Designing a helical minibinder for a Rhabditida SH3 domain

How does a small helical protein settle on a surface that mixes aromatic rings with acidic loops? Rings offer nonpolar area to cover, while carboxylates and exposed backbone need either water or a polar partner. The target posing this problem is an SH3 domain-containing protein from Rhabditida, and the sequence here may be just one domain of it.

Target sequence: MVLGTALARYHYDATPDEAGGTIITMNEGDELLLLERDMGDGWTRVRHRISNAEGFVPTSYLDCKWYGSSTSR

The starting minibinder, 78 residues long: QLPAANLSPAERLRRRRELLRQQAEVMAQVERIVARLKAQAQAGSHGQSQAEIQEGEERIKELHKRLRELFRQLRANQ

Here is the predicted structure of the unmutated complex.
């Protein structure tokens, strides 16, 4: 389930051995789909909208908009 | 035979706290460098900042490599 959307605040580069499911690469301004909330370790699980890669990125690197958090529609 | 998995709960928690502390320090350094680079770009830096921009970008690459290492260590620790 997608819990919201996010924009990447900074570029983050995963190594090739991490790109398949643990940590993903994103560029500043990339849109991501939020899959899980940060569980207290500073990483958030996302799906990259373009590459469809799923994995973790640093939570502080995201501008998140969680569904249901808006004060208006 | 589980040498790393046989750490005591207290030892595992101490390792997790240290790893999280190191991660927070790395993230703070990245944030400071990014803020400096963005401020320099907006001010229309007057040439002398080219070396500083290159140094900052190289430093960020090193810090990102450290973050990936810390992520793996945190996950292996539980």
């Amino acid at each position: 389930m997608v819990l919201g959307t996010a924009l990447a605040r900074y570029h983050y580069d995963a190594t090739p051995d991490e790109a398949g499911g643990t940590i993903i690469t994103m560029n500043e301004g990339d849109e991501l789909l939020l899959l899980e909330r940060d569980m207290g370790d500073g990483w958030t699980r996302v799906r990259h909208r373009i590459s469809n890669a799923e994995g973790f990125v640093p939570t502080s690197y995201l501008d998140c908009k969680w569904y249901g958090s808006s004060t208006s529609r | 035979q589980l040498p790393a998995a046989n750490l005591s709960p207290a030892e595992r928690l101490r390792r997790r706290r240290e790893l999280l502390r190191q991660q927070a320090e790395v993230m703070a350094q990245v944030e400071r460098i990014v803020a400096r680079l963005k401020a320099q770009a907006q001010a229309g830096s007057h040439g002398q900042s080219q070396a500083e921009i290159q140094e900052g970008e190289e430093r960020i690459k090193e810090l990102h490599k450290r973050l990936r290492e810390l992520f793996r260590q945190l996950r292996a620790n539980q």

All structures and outcomes here come from prediction, and none has been measured. Each trial makes one or two swaps in the template, meaning the best binder design so far, and is compared with it.

Problem: What does Arg72Trp, in the binder's second helix, do to the starting design?

Solution: It outperforms the start in silico and becomes the template. The starting design cannot be placed reliably on the target, so there are no old contacts to compare. The new tryptophan only grazes the target's Ile23, which is too little to explain the gain.

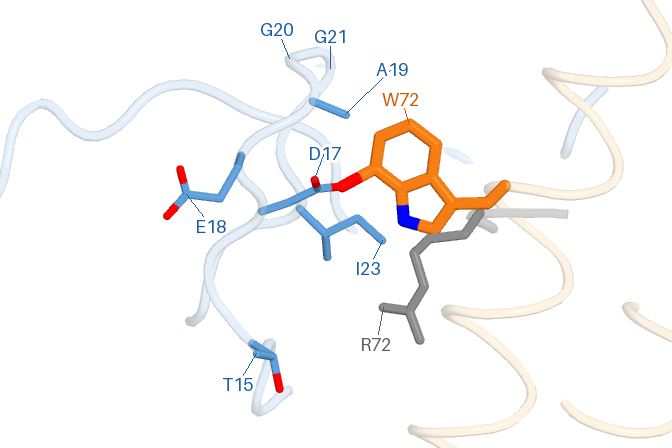
Arg72Trp, with the old side chain in gray, the new one in orange and target residues, including Thr15, Glu18 and Ile23, in blue. The close-ups each come from a single predicted structure, whose polar contacts are dashed; a bond that most other predictions lack is treated as absent in the text.

Problem: How do Met27Ile and Val34Ile, both in the first helix, fare together?

Solution: The pair scores far above the template and is carried forward. Binder position 27 shifts its contact from the target's Pro58 to Tyr61, while position 34 stays against target Tyr10 with one more carbon. The binder's Glu31 now also rests on Tyr10, and its Arg16 gains a hydrogen bond to the backbone of target Gly40. A snugger fit against the tyrosines may be responsible, but neither swap can be credited alone.

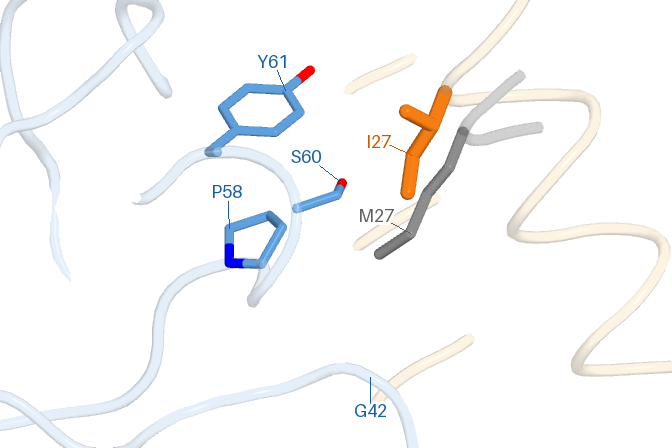
Met27Ile beside the target's Gly42, Pro58, Ser60 and Tyr61.

Problem: What happens when Arg16Asp and Lys38Ser remove two positive charges from the first helix?

Solution: The variant scores far below the template and is dropped. The binder loses the hydrogen bond from Arg16 to target Gly40 and the salt bridge from Lys38 to target Glu28, and neither replacement finds a lasting partner. Aspartate may also be repelled by the target's nearby Asp41, though the two swaps' effects cannot be separated.

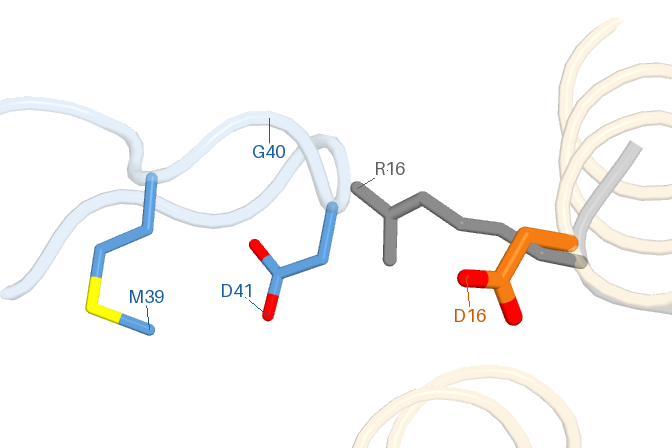
Arg16Asp with the target's Met39, Gly40 and Asp41.

Problem: What does shortening a first-helix side chain through Glu31Ser do?

Solution: It is predicted to be harmful, so glutamate stays. The binder's Glu31 both lies against target Tyr10 and hydrogen bonds to it, whereas serine hardly reaches it, suggesting that length matters. Elsewhere, binder Arg68 gains contact with target Pro16, and binder His64 loses a hydrogen bond to the backbone of target Asp13.

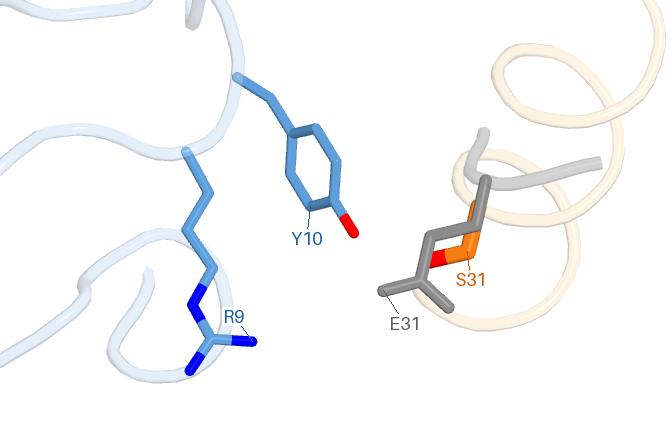
Glu31Ser next to the target's Arg9 and Tyr10.

Problem: How does Arg16Gln fare alongside Trp72Arg, which restores a starting residue?

Solution: This combination underperforms in silico and is not kept. Glutamine fails to hold the backbone of target Gly40. Binder Trp72, which in this template leans on target Thr22, gives way to an arginine that just brushes target Glu18. The bond from binder His64 to target Asp13 also goes. The result agrees with the earlier trials at these positions without isolating either swap.

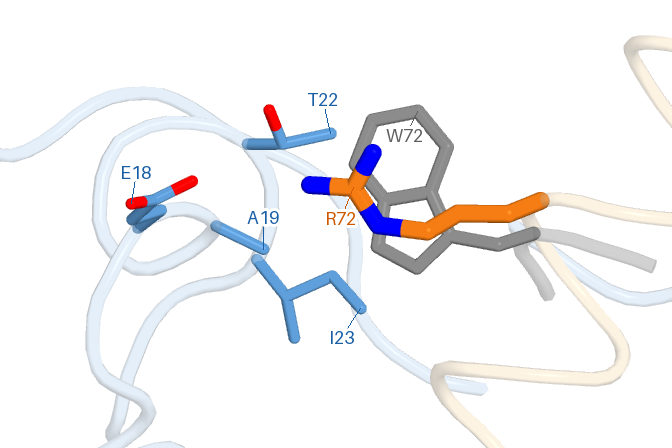
Trp72Arg with the target's Glu18, Ala19, Thr22 and Ile23.

Problem: What if Ile34Tyr adds a ring to the first helix while Phe71Ala takes one from the second?

Solution: The pair is predicted to be very harmful, and the template stands. There, binder Ile34 meets target Tyr10, and binder Phe71 nestles among the target's Thr22, Ile23, Trp43 and Phe56. The variant has no dependable placement. Alanine probably leaves that patch uncovered, and tyrosine may crowd Tyr10.

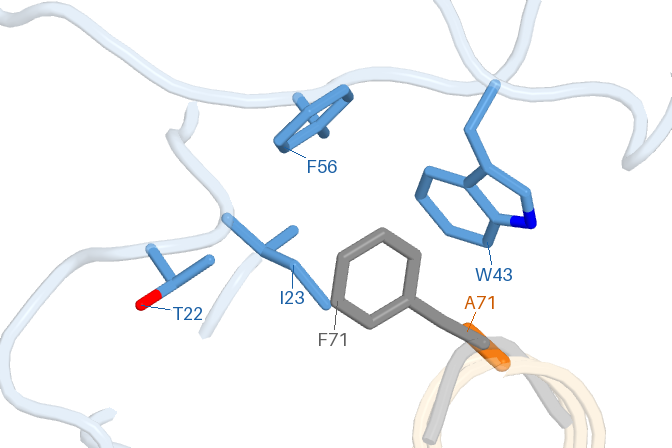
Phe71Ala, overlaid on the template's pose, among the target's Thr22, Ile23, Trp43 and Phe56.

Problem: What is the effect of His64Ala in the second helix?

Solution: It scores far below the template, which keeps its histidine. His64 lies against the target's Tyr12 and Tyr61 and hydrogen bonds with both, the Tyr12 bond involving backbone, as well as with the backbone of target Asp13. With alanine, the prediction no longer settles on a trustworthy complex. A methyl group presumably cannot replace a ring that offers both a flat face and polar nitrogens.

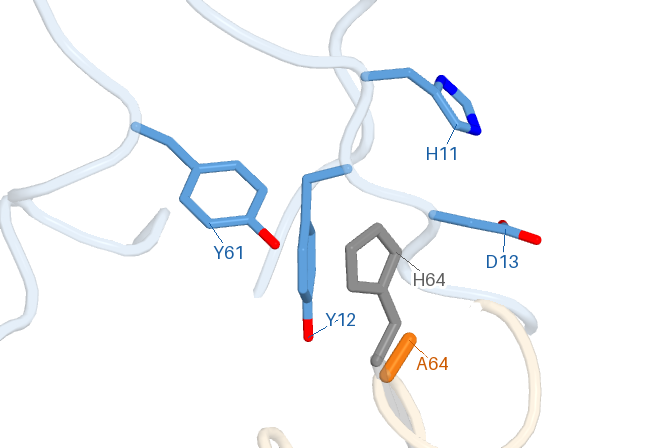
His64Ala, overlaid on the template's pose, with the target's His11, Tyr12, Asp13 and Tyr61.

Problem: How does Leu67Met, about one turn along the same helix, compare?

Solution: It outperforms the template in silico and is adopted. Leucine contacts only the target's Trp43, while methionine reaches Tyr12, Trp43, Pro58 and Tyr61. Its flexible, unbranched chain seems to thread between the rings. The bond from binder His64 to target Asp13 disappears, so that bond appears dispensable.

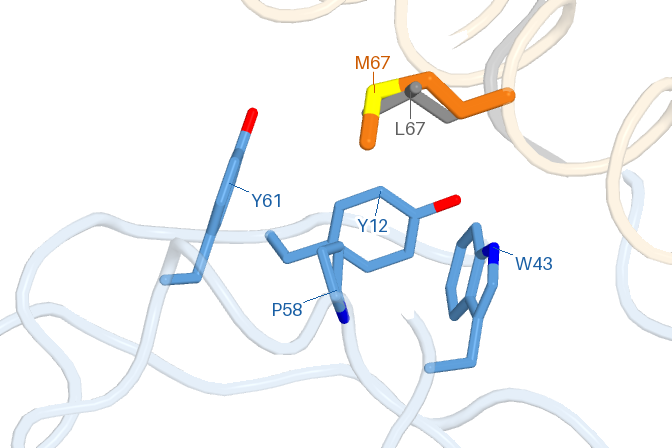
Leu67Met amid the target's Tyr12, Trp43, Pro58 and Tyr61.

Problem: What does Met67Tyr, an aromatic side chain in that spot, bring?

Solution: It underperforms by a wide margin in silico, so methionine remains. Tyrosine keeps the target's Trp43 and Pro58 and hydrogen bonds to its Gly42 backbone, but gives up Tyr12 and Tyr61. Binder Gln23 loses its bond to Trp43, binder Leu20 leaves target Asp41, and binder Phe71 trades target Thr22 for Asp41. The rigid ring probably pushes its neighbours out of position.

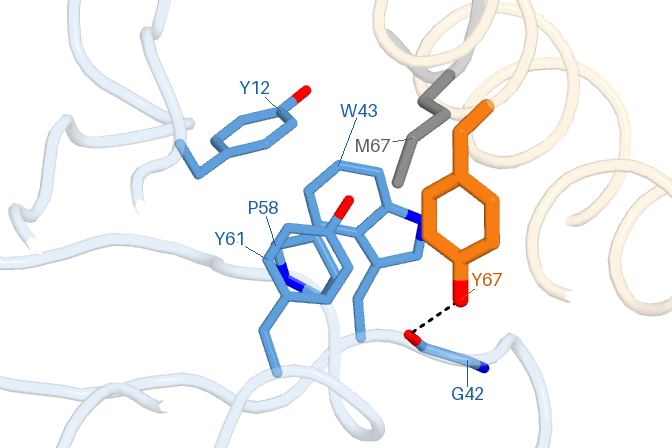
Met67Tyr with the target's Tyr12, Gly42, Trp43, Pro58 and Tyr61.

Problem: What follows from Phe71Glu on its own?

Solution: The swap is predicted to be very harmful and is discarded. No reliable complex emerges once the ring against the target's Thr22, Ile23, Trp43 and Phe56 is gone. Burying a carboxylate on this largely nonpolar patch would likely strip away its water with little in return.

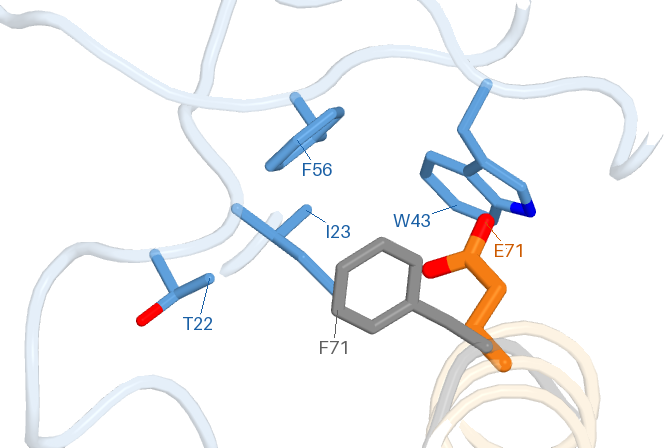
Phe71Glu, overlaid on the template's pose, facing the target's Thr22, Ile23, Trp43 and Phe56.

Problem: How does Gln23Thr, one polar residue for another in the first helix, turn out?

Solution: It scores below the template and is left behind. Glutamine hydrogen bonds to the target's Trp43 and the backbone of its Asp41. Threonine holds no steady contact, probably because it is too short. Binder Met67 also loses target Tyr12, although binder Arg68 gains a bond to the backbone of target Asp13.

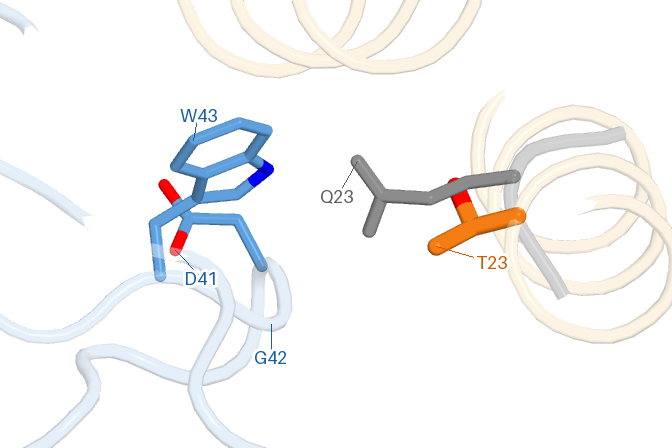
Gln23Thr near the target's Asp41, Gly42 and Trp43.

Problem: What about combining Gln23Trp with Phe71Ser?

Solution: The variant falls far below the template in silico and is set aside. Its position on the target is uncertain. The swaps remove both the hydrogen-bonding amide and the phenyl ring that meet target Trp43, and either loss could contribute.

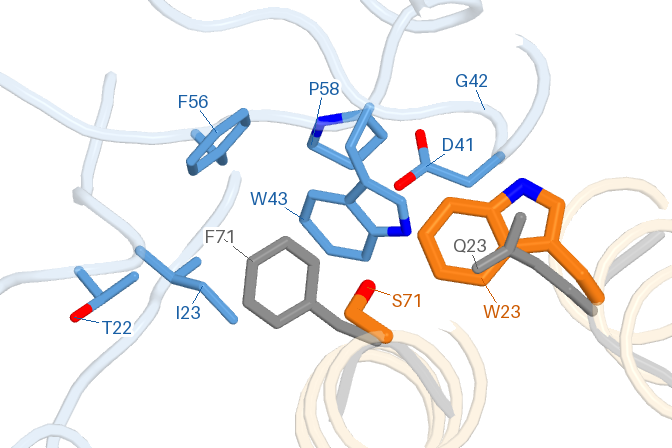
Phe71Ser and Gln23Trp, overlaid on the template's pose, with target residues including Ile23, Asp41, Trp43 and Phe56.

Problem: What does reversing a second-helix charge with Lys65Asp do?

Solution: It is predicted to be harmless, scoring about level with the template, which is retained. Neither side chain keeps in touch with the target, which probably explains the tolerance.

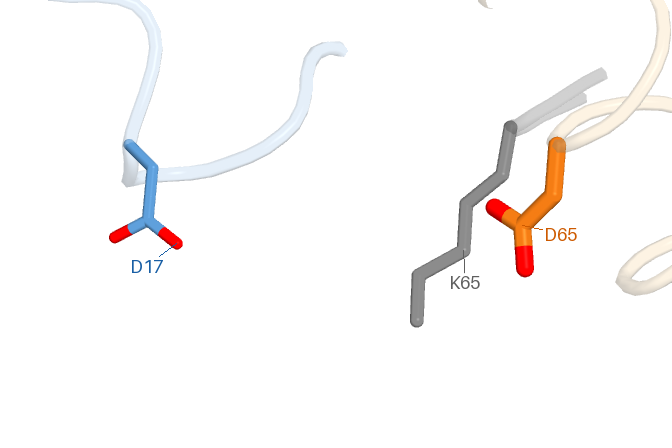
Lys65Asp shown with the target's Asp17.

Problem: How does Arg75Lys, which preserves a second-helix charge, fare?

Solution: It scores about the same, and arginine stays. Arginine forms a salt bridge with target Asp41 and lies on target Phe56, whereas lysine only skims Phe56. The salt bridge from binder Arg68 to target Glu18 also goes. Both bridges seem to add little, perhaps because water competes for the charges.

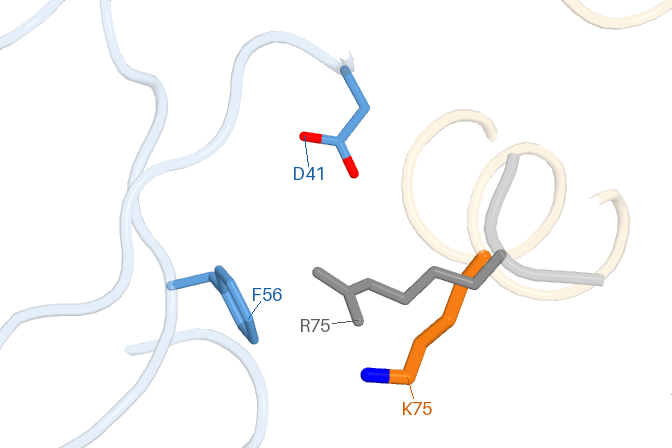
Arg75Lys beside the target's Asp41 and Phe56.

Problem: What comes of Met67Trp together with Phe71Gln?

Solution: The pair underperforms severely in silico and is not adopted. In the template both positions press on target Trp43 and the nonpolar residues around it, but the variant cannot be placed with confidence. Tryptophan may be too bulky and glutamine too polar, though their shares are unknown.

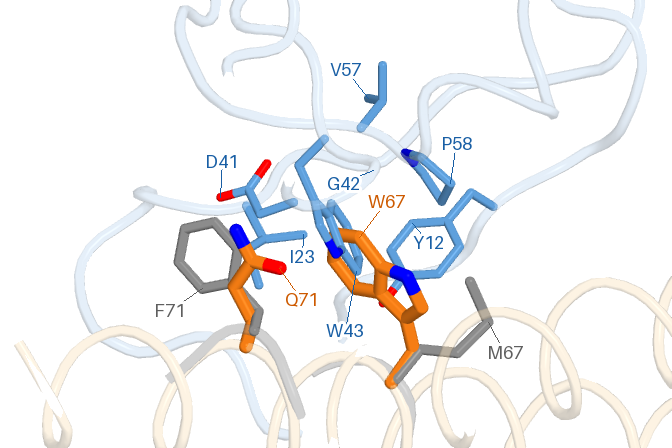
Phe71Gln and Met67Trp, overlaid on the template's pose, with target residues including Tyr12, Ile23, Trp43 and Pro58.

Problem: Where do Ile34Asn and Phe71Leu leave the design?

Solution: It scores far below the template, which is unchanged. No dependable arrangement replaces the old contacts with target Tyr10 and the patch around target Phe56. Asparagine may be too polar, or leucine may cover less than a flat ring, but leucine is never tried alone.

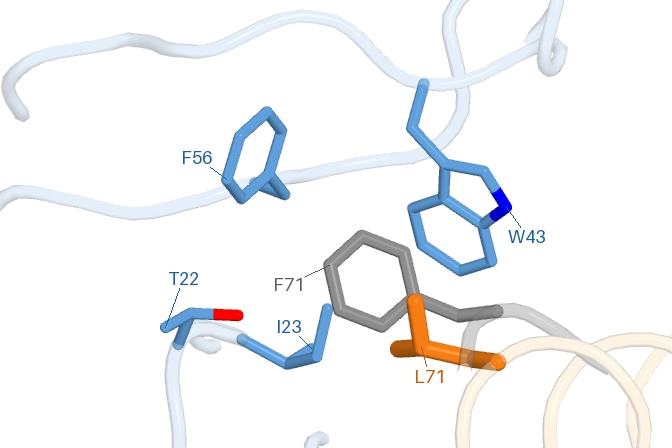
Phe71Leu among the target's Thr22, Ile23, Trp43 and Phe56.

Problem: What do Asn6Leu, in a binder loop, and Arg68Gln, in the second helix, do together?

Solution: They are predicted to be helpful, and both are kept. Position 6 has no lasting target contact before or after. Arg68 lies against the target's Glu18 and Ile23, with a salt bridge to Glu18. Glutamine keeps Ile23 and exchanges Glu18 for target Thr15, resting on it and hydrogen bonding to its backbone. That is a plausible source of the gain, but an indirect effect of Leu6 cannot be excluded.

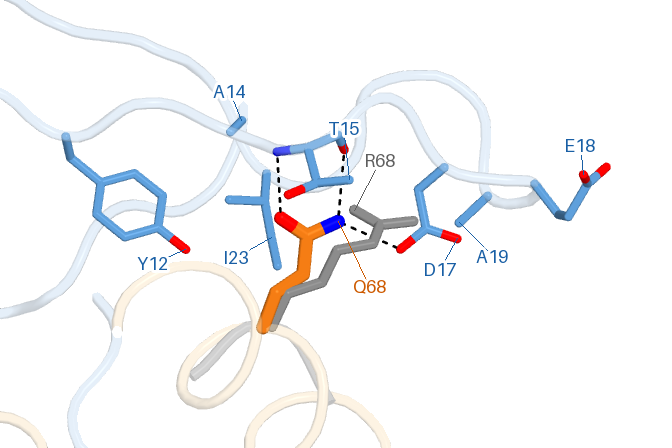
Arg68Gln with target residues including Thr15, Glu18 and Ile23.

This design is the best overall. It carries Asn6Leu, Met27Ile, Val34Ile, Leu67Met, Arg68Gln and Arg72Trp, scores far above the start and has a confidently predicted interface.

Final sequence: QLPAALLSPAERLRRRRELLRQQAEVIAQVERIIARLKAQAQAGSHGQSQAEIQEGEERIKELHKRMQELFWQLRANQ

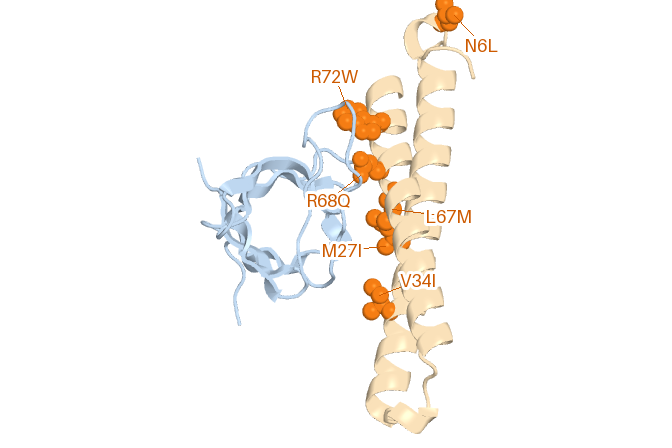
The whole final complex, with the target in pale blue, the binder in pale orange and the side chains that differ from the start as orange spheres.

What does this target want from a binder? The predictions favor a core of three second-helix residues: histidine at 64 against the target's Tyr12 and Tyr61, flexible methionine at 67 among its Tyr12, Trp43, Pro58 and Tyr61, and phenylalanine at 71 over its Thr22, Ile23, Trp43 and Phe56. Beside them, tryptophan at 72 rests on target Thr22. On the first helix, they favor long polar side chains, with Gln23 reaching target Asp41 and Trp43, and Glu31 reaching target Tyr10. Paired swaps give less direct support to the binder's isoleucines at 27 and 34, positive residues at 16 and 38, and glutamine at 68.

The predictions argue against a bulky ring at binder position 67, a small or polar residue at 71, and shortened side chains at 23, 31 or 64. Positions 65 and 75 tolerate the swaps tried.